A tryptophan sits in a short helical stretch of this target, with a leucine beside it and acidic side chains all around. The protein is a carrier domain-containing protein from Budviciaceae, possibly just one domain of it, and the binder was a 113-residue nanobody. Every structure here was computed, and every verdict on binding is a prediction rather than a measurement.

Target sequence: MDYLQQSKTILSGCLSVPVDRIEADSTLEGLKPGLDSVTFASIMMEVERRVKKEVPAAEWLDLETAADLARILERHGRE

Starting nanobody: QVQLVESGGGLVQPGRSLRLSCAASGYDGSMYISAWYRQAPGKQRELVASIVIGDREDYADSVKGRFTISRDNGKNTVYLQMNSLKPEDTAVYYCNVNSRRYWGQGTQVTVSS

Predicted structure:
Amino acid sequence: MDYLQQSKTILSGCLSVPVDRIEADSTLEGLKPGLDSVTFASIMMEVERRVKKEVPAAEWLDLETAADLARILERHGRE
Amino acid sequence: QVQLVESGGGLVQPGRSLRLSCAASGYDGSMYISAWYRQAPGKQRELVASIVIGDREDYADSVKGRFTISRDNGKNTVYLQMNSLKPEDTAVYYCNVNSRRYWGQGTQVTVSS
């Protein structure tokens, strides 16, 4: 239901950042400077686990902020 | 800062092939998502192909079966192999690596009938 809260929860776990420090406009790079491929893949995997389908690859290019991740969750989330 | 340099474009006859390269620099070289876009005169920029970590690839319907995206981790380079080129593939081709924030100048592909 609250896709922004889900986004913050995912980023908190994957980036090892306290959830209360994440705002809608927080960037992934700002939360975790030097974001690497393994960490990015963990975010993708957790999103796809929750929405139970693969997200088209190009949508990940739109991901810069917690709000962007929330939009991906909302676009592909049901229930 | 991140810099993207596309190359490999040119003028070719229909049915021929080209291989585009995108050299990415200005970061640690971790390319977890890459894409190729193209823009013909008077048209909107459109997605052509994309690849994410784990080698999952996606293609626009108009190029599926003819174009192949790939990457070389050791060279921080993304490629687009374009086979069976058609006049409608004529455009400036641009790459993205990791983010839509950075764009190169693109490389021109012209397929003359």

Numbering runs sequentially along each chain, with no antibody scheme. In the starting model, the binder's CDR1 laid Y32 against target S37 and F40, and I33 against that tryptophan and leucine, W60 and L61. From CDR2, R56 formed salt bridges with target E48 and E54, while CDR3 paired R100 with target D62 and R101 with target E64.

In the first trial, R100P was likely a wash. The CDR3 arginine's salt bridge with target D62 disappeared, and proline only grazed target L61, D62 and E64. That ion pair apparently contributed little, and the starting design remained the running best.

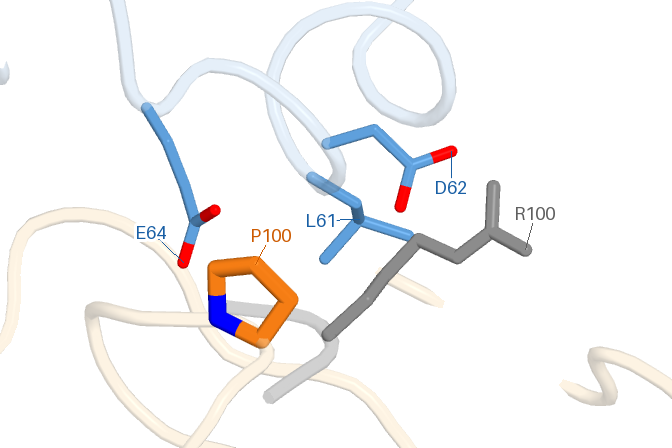
R100P beside target L61, D62 and E64, with the old side chain gray, the new one orange and target residues blue. The close-ups each come from a single predicted structure, whose polar contacts are dashed; a bond that most other predictions lack is treated as absent in the text.

When N98I+R101H was introduced in CDR3, the prediction was looser binding. N98 had only brushed target L61, while R101 had paired with target E64, a role that mostly neutral histidine would fill poorly. The variant could not be placed reliably, so its contacts were unknown, and it was dropped.

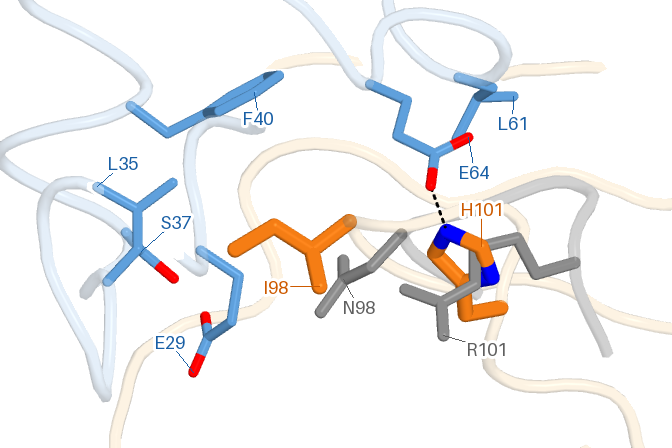
N98I+R101H with target E29, L35, S37, F40, L61 and E64.

N98I alone was worth a look, because it impaired predicted binding without the histidine. Again no trustworthy complex emerged, and the swap was left behind. Since N98 had made so little contact, it may have mattered more for the shape of CDR3.

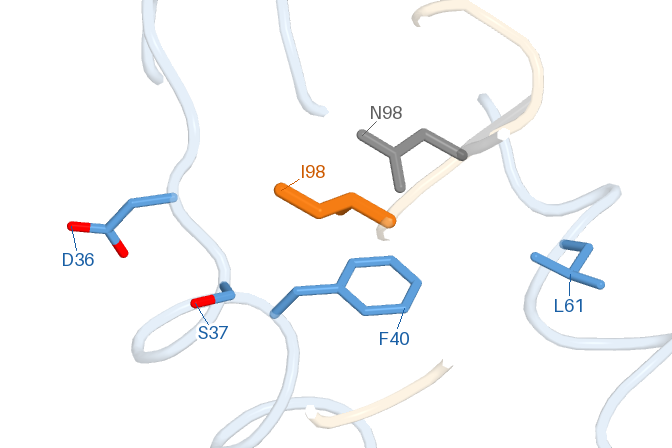
N98I with target D36, S37, F40 and L61.

With M31I+N98S, the binder was predicted to bind less readily. M31, in CDR1, had only skimmed target S37, and this discarded variant also lacked a dependable placement. A structural role for N98 would fit both its replacements, although M31I could have contributed here.

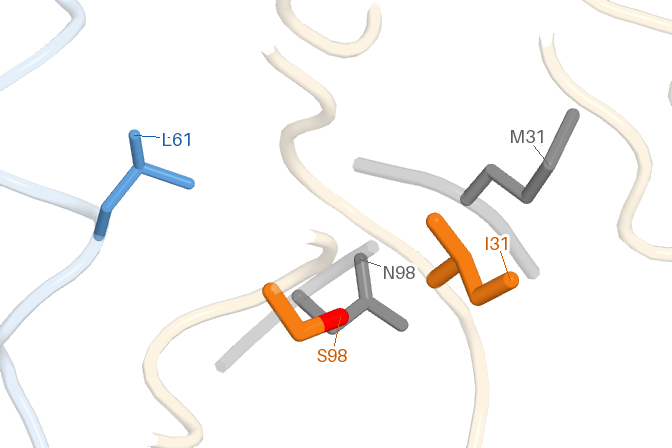
M31I+N98S with target L61.

For variant S30D+I33R, predicted affinity was far higher, and it became the running best. In CDR1, S30 had hardly reached target S37, whereas aspartate hydrogen-bonded to both its side chain and backbone. I33 had offered only nonpolar contact with target W60 and L61. Arginine lay along target F40 and L61, hydrogen-bonded to the backbone of W60, L61 and L63, and formed a salt bridge with E64.

Both suited the local geometry: a carboxylate can accept hydrogen bonds near the start of a helix, and a guanidinium can donate them to carbonyls at a helix's end. The credit could not be divided. Elsewhere, binder I53 replaced V52 against target M44, and binder D58 lost its hydrogen bond to the target A57 backbone.

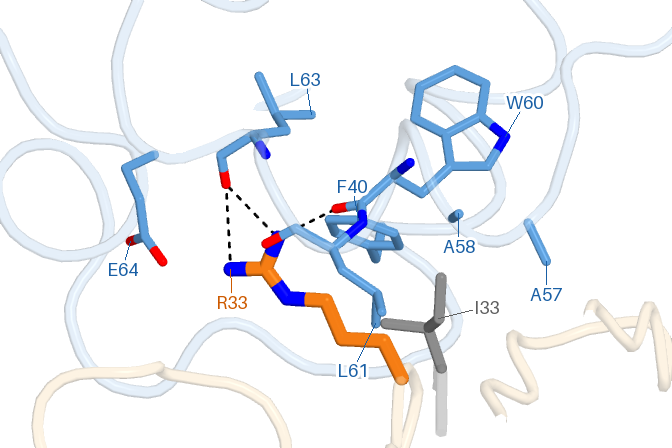
I33R with target F40, A57, A58, W60, L61, L63 and E64.

E57T was likely an improvement, and was carried forward. The contacts did not explain it: both side chains at this CDR2 position only grazed target A57, while binder I53 lost target A41 and M44, and R56 lost a hydrogen bond to the target V55 backbone. Removing a negative charge near an acidic target may have helped.

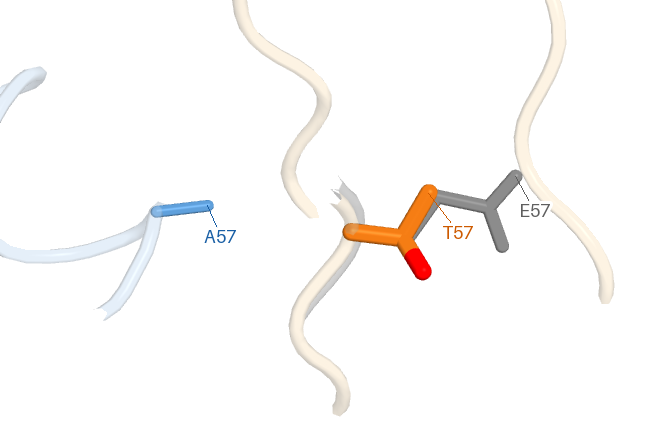
E57T beside target A57.

On introducing R33S+V52L, we saw far looser predicted binding and kept the running best. Serine scarcely reached target L61, giving up the arginine's backbone hydrogen bonds and its salt bridge with target E64. In CDR2, leucine retained the valine's contacts with target A57 and W60 and added M44. Losing the arginine's network was the likelier cause, though the swaps were not separated.

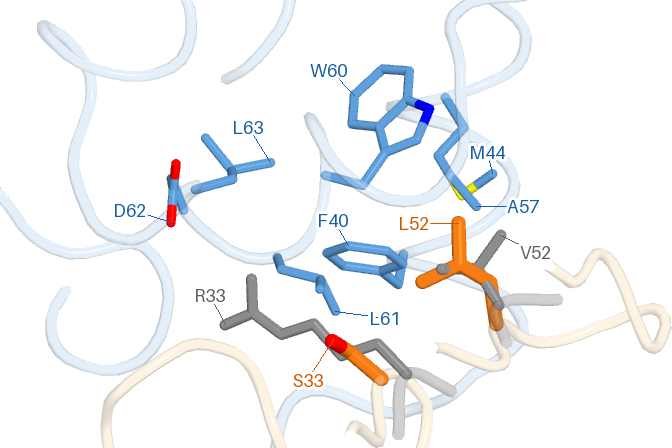
R33S+V52L with target F40, M44, A57, W60, L61, D62 and L63.

I53V+S99T merited a look, as it improved predicted binding and became the running best. In CDR2, valine kept the isoleucine's contact with target S37 and added A41, perhaps because the shorter side chain settled more easily against that helix. In CDR3, serine had brushed target E29, and threonine brushed both E29 and E64. Neither swap was tried alone.

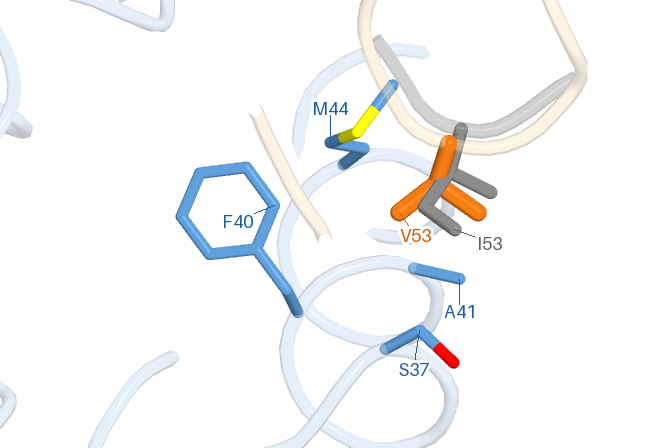
I53V with target S37, F40, A41 and M44.

Carrying D30N+S50Y, the binder was expected to bind far less readily, and the pair was rejected. Asparagine still touched target S37 but lost the aspartate's hydrogen bonds and its contact with target D36. In CDR2, S50 had rested against target L61, and tyrosine spread onto A57 and A58 as well. Binder V53 lost target S37 and binder D58 lost target A58, suggesting that the ring disturbed a close fit.

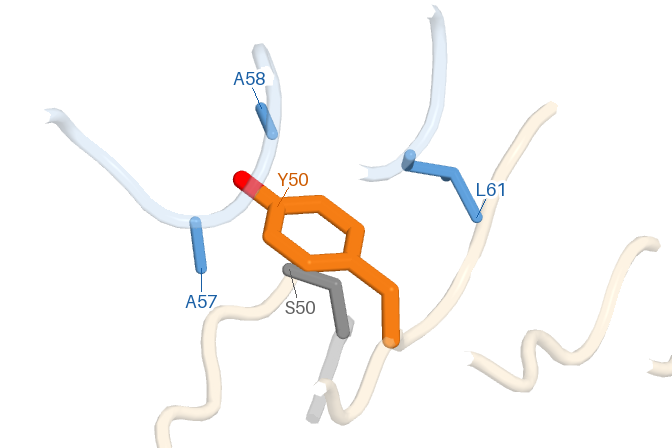
S50Y with target A57, A58 and L61.

The V52K variant had far lower predicted affinity and was set aside. Lysine still met target A57 and W60 and extended to M44, but that brought a long, charged side chain into a nonpolar patch, probably at a cost in size or lost hydration. New hydrogen bonds from binder Y32 to target E29 and from binder T99 to target E64 did not compensate.

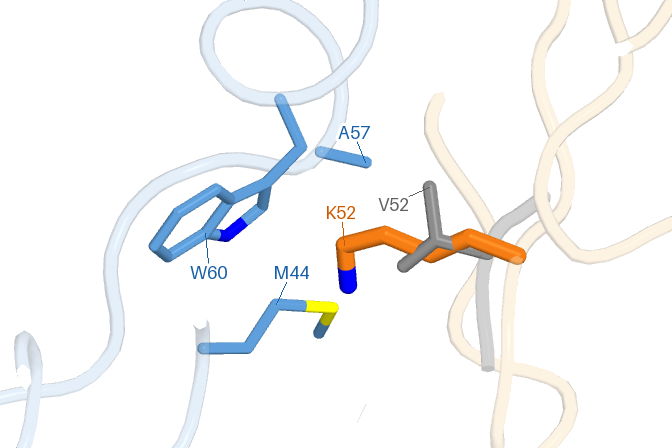
V52K with target M44, A57 and W60.

Y32W+S34D, both in CDR1, was likely a setback and was not kept. Tryptophan covered the same target residues as tyrosine, L35, D36, S37 and F40, and aspartate stayed as marginal to target L61 as serine had been. Binder D30, however, lost its close contact and backbone hydrogen bond with target S37, so either swap may have nudged the loop.

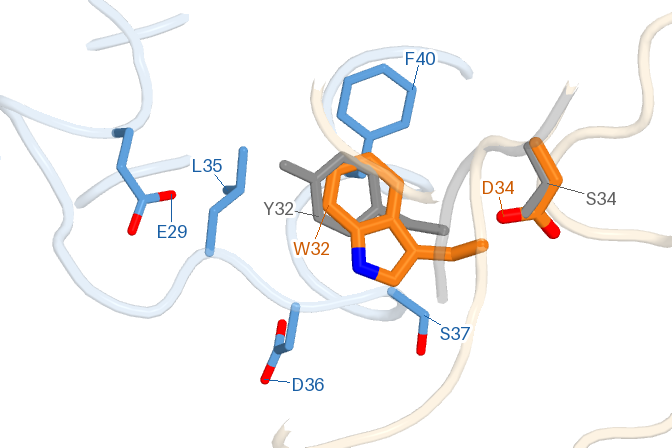
Y32W+S34D with target E29, L35, D36, S37 and F40.

Once S50Q+R56S went in, the model indicated far looser binding, and this CDR2 pair was dropped. Serine at 56 only brushed target A57, abandoning the salt bridges with target E48 and E54. Glutamine at 50 reached beyond target L61 to A57 and A58, while binder V52 lost target A57 and W60. Lost charge pairing and crowding were both plausible causes.

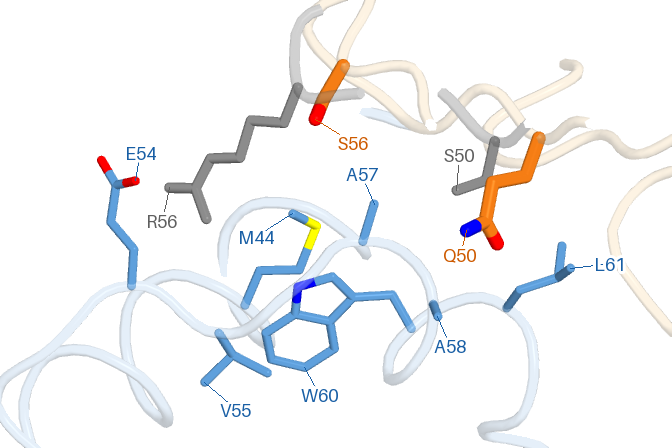
S50Q+R56S with target M44, E54, V55, A57, A58, W60 and L61.

Y32F+S34V deserved a look for impairing predicted binding, and it too was discarded. Phenylalanine preserved the tyrosine's contacts with target L35 through S37 and F40, and valine, like serine, hardly met target L61. The contacts did not explain the decline; the tyrosine hydroxyl or the small serine may have mattered.

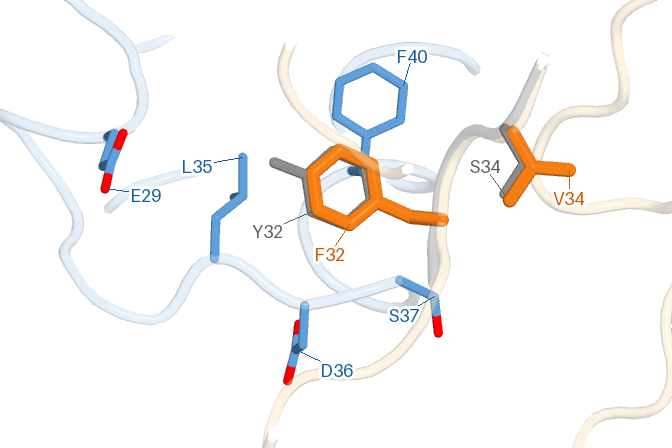
Y32F+S34V with target E29, L35, D36, S37 and F40.

With R33M+T99N, the binder was modelled as binding far less readily, so the running best stood. Methionine kept the arginine's nonpolar contacts with target F40 and L61, but could supply neither its backbone hydrogen bonds nor its salt bridge with E64. Asparagine at 99 remained peripheral, near target E29. Together with the serine variant, this pointed to the arginine's charged head as important.

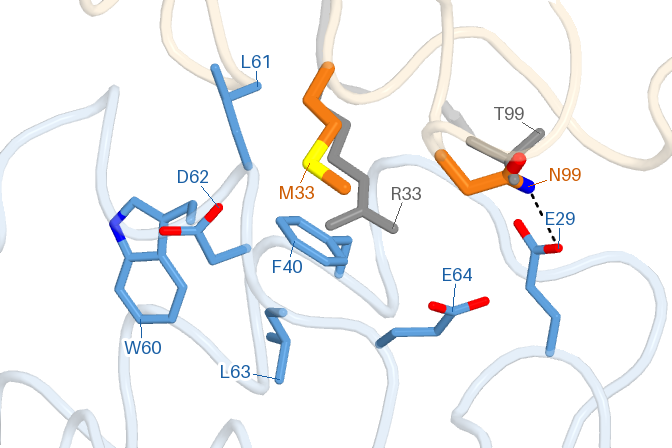
R33M+T99N with target E29, F40, W60, L61, D62, L63 and E64.

For D30Q+V52F, computed affinity was lower, and neither swap was retained. Glutamine preserved the hydrogen bonds to target S37 but lost contact with D36. Phenylalanine added target F40, M44 and L61 to the valine's A57 and W60, yet binder R56 lost its salt bridge with target E54. The larger ring may have displaced CDR2.

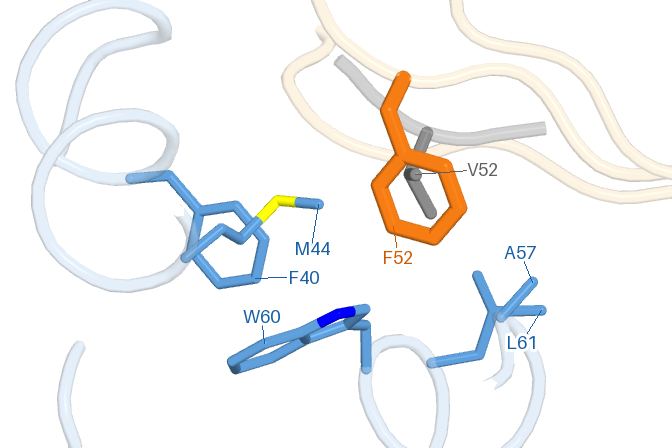
V52F with target F40, M44, A57, W60 and L61.

Y32W+R101P was a likely setback and went no further. Tryptophan held the tyrosine's contacts and added a hydrogen bond to the target L35 backbone, although binder R33 lost target F40. R101, by then paired with target E29, gave way to a proline with no lasting contact. Either the larger ring or the missing salt bridge could have been responsible.

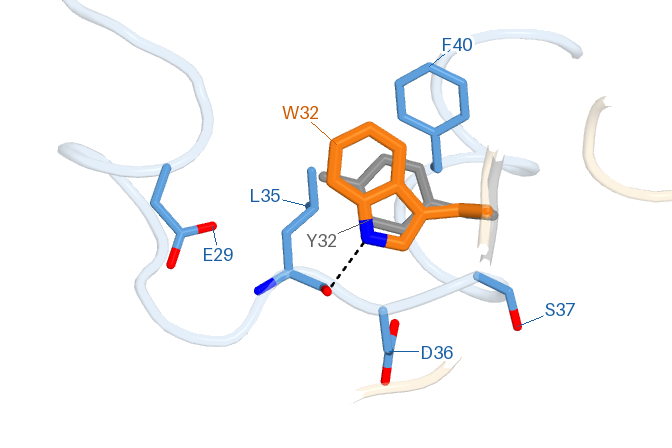
Y32W with target E29, L35, D36, S37 and F40.

Introducing D28E+S50D gave looser predicted binding, and the pair was passed over. In CDR1, glutamate kept the aspartate's contact with target G34 and gained a hydrogen bond to its backbone. Aspartate at 50 touched target L61 as serine had, while binder D58 lost target A58. A carboxylate against a leucine, on an already acidic target, seemed the more probable liability.

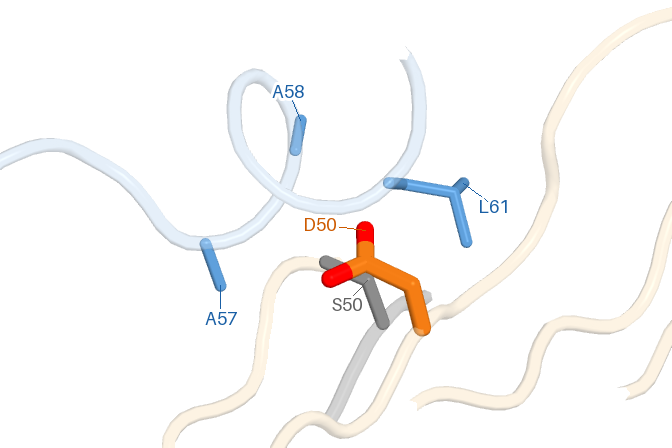
S50D with target A57, A58 and L61.

R100K was worth a look, because it did not appreciably move predicted binding. Lysine kept the salt bridge with target D62 but not the arginine's close packing there. As with proline, the position appeared tolerant, and the running best kept its arginine.

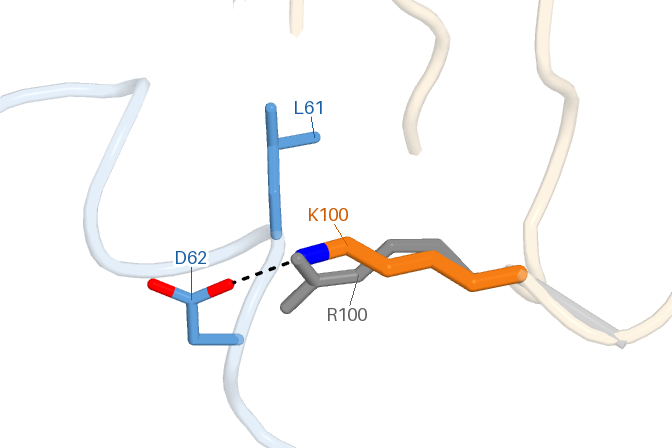
R100K beside target L61 and D62.

Given G29M, the binder was predicted to bind far less readily, and the swap was rejected. This CDR1 glycine had only skimmed target L35 and D36, and the variant could not be positioned reliably. The loop may have needed glycine's backbone freedom, or lacked room for a methionine.

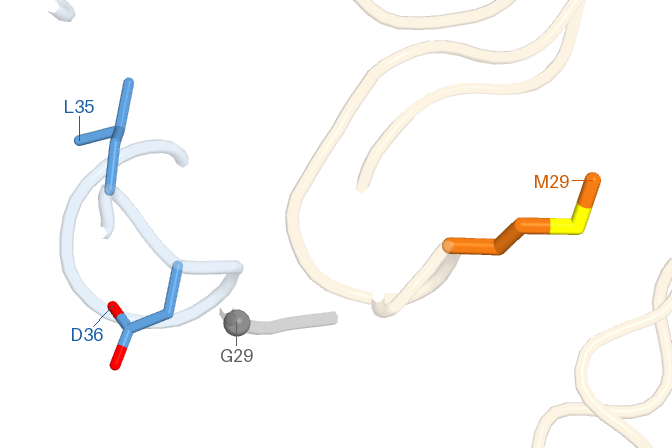
G29M, laid onto the earlier design's pose, beside target L35 and D36.

The best design overall was therefore the one from the eighth trial, S30D+I33R+I53V+E57T+S99T. Its predicted binding was far better than the start's, and its interface was modelled with confidence.

Final nanobody: QVQLVESGGGLVQPGRSLRLSCAASGYDGDMYRSAWYRQAPGKQRELVASIVVGDRTDYADSVKGRFTISRDNGKNTVYLQMNSLKPEDTAVYYCNVNTRRYWGQGTQVTVSS

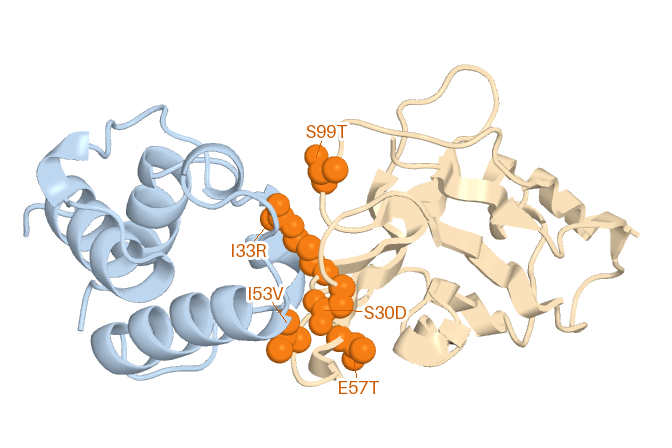
The whole final complex, with the target pale blue, the binder pale orange and side chains that differ from the start as orange spheres.

For this target, the predictions favored a polar anchor at each side of a nonpolar patch: binder D30 hydrogen-bonding to target S37, and binder R33 reaching the backbone of target W60, L61 and L63 and the charge of E64. Around them, they favored tyrosine at binder 32 over target L35 through S37 and F40, compact valines at 52 and 53, and a small serine at 50 against target L61. Arginines at binder 56 and 101 suited the acidic rim, and threonine beat glutamate at 57, whereas position 100 was forgiving. Several of these preferences rested on paired swaps and remain inferences.

The predictions argued against replacing binder G29 or N98, despite their slight contacts, against removing the charged head at 33, and against bulk or charge at 50 and 52. Larger side chains there often touched more of the target, yet none of those variants improved predicted binding.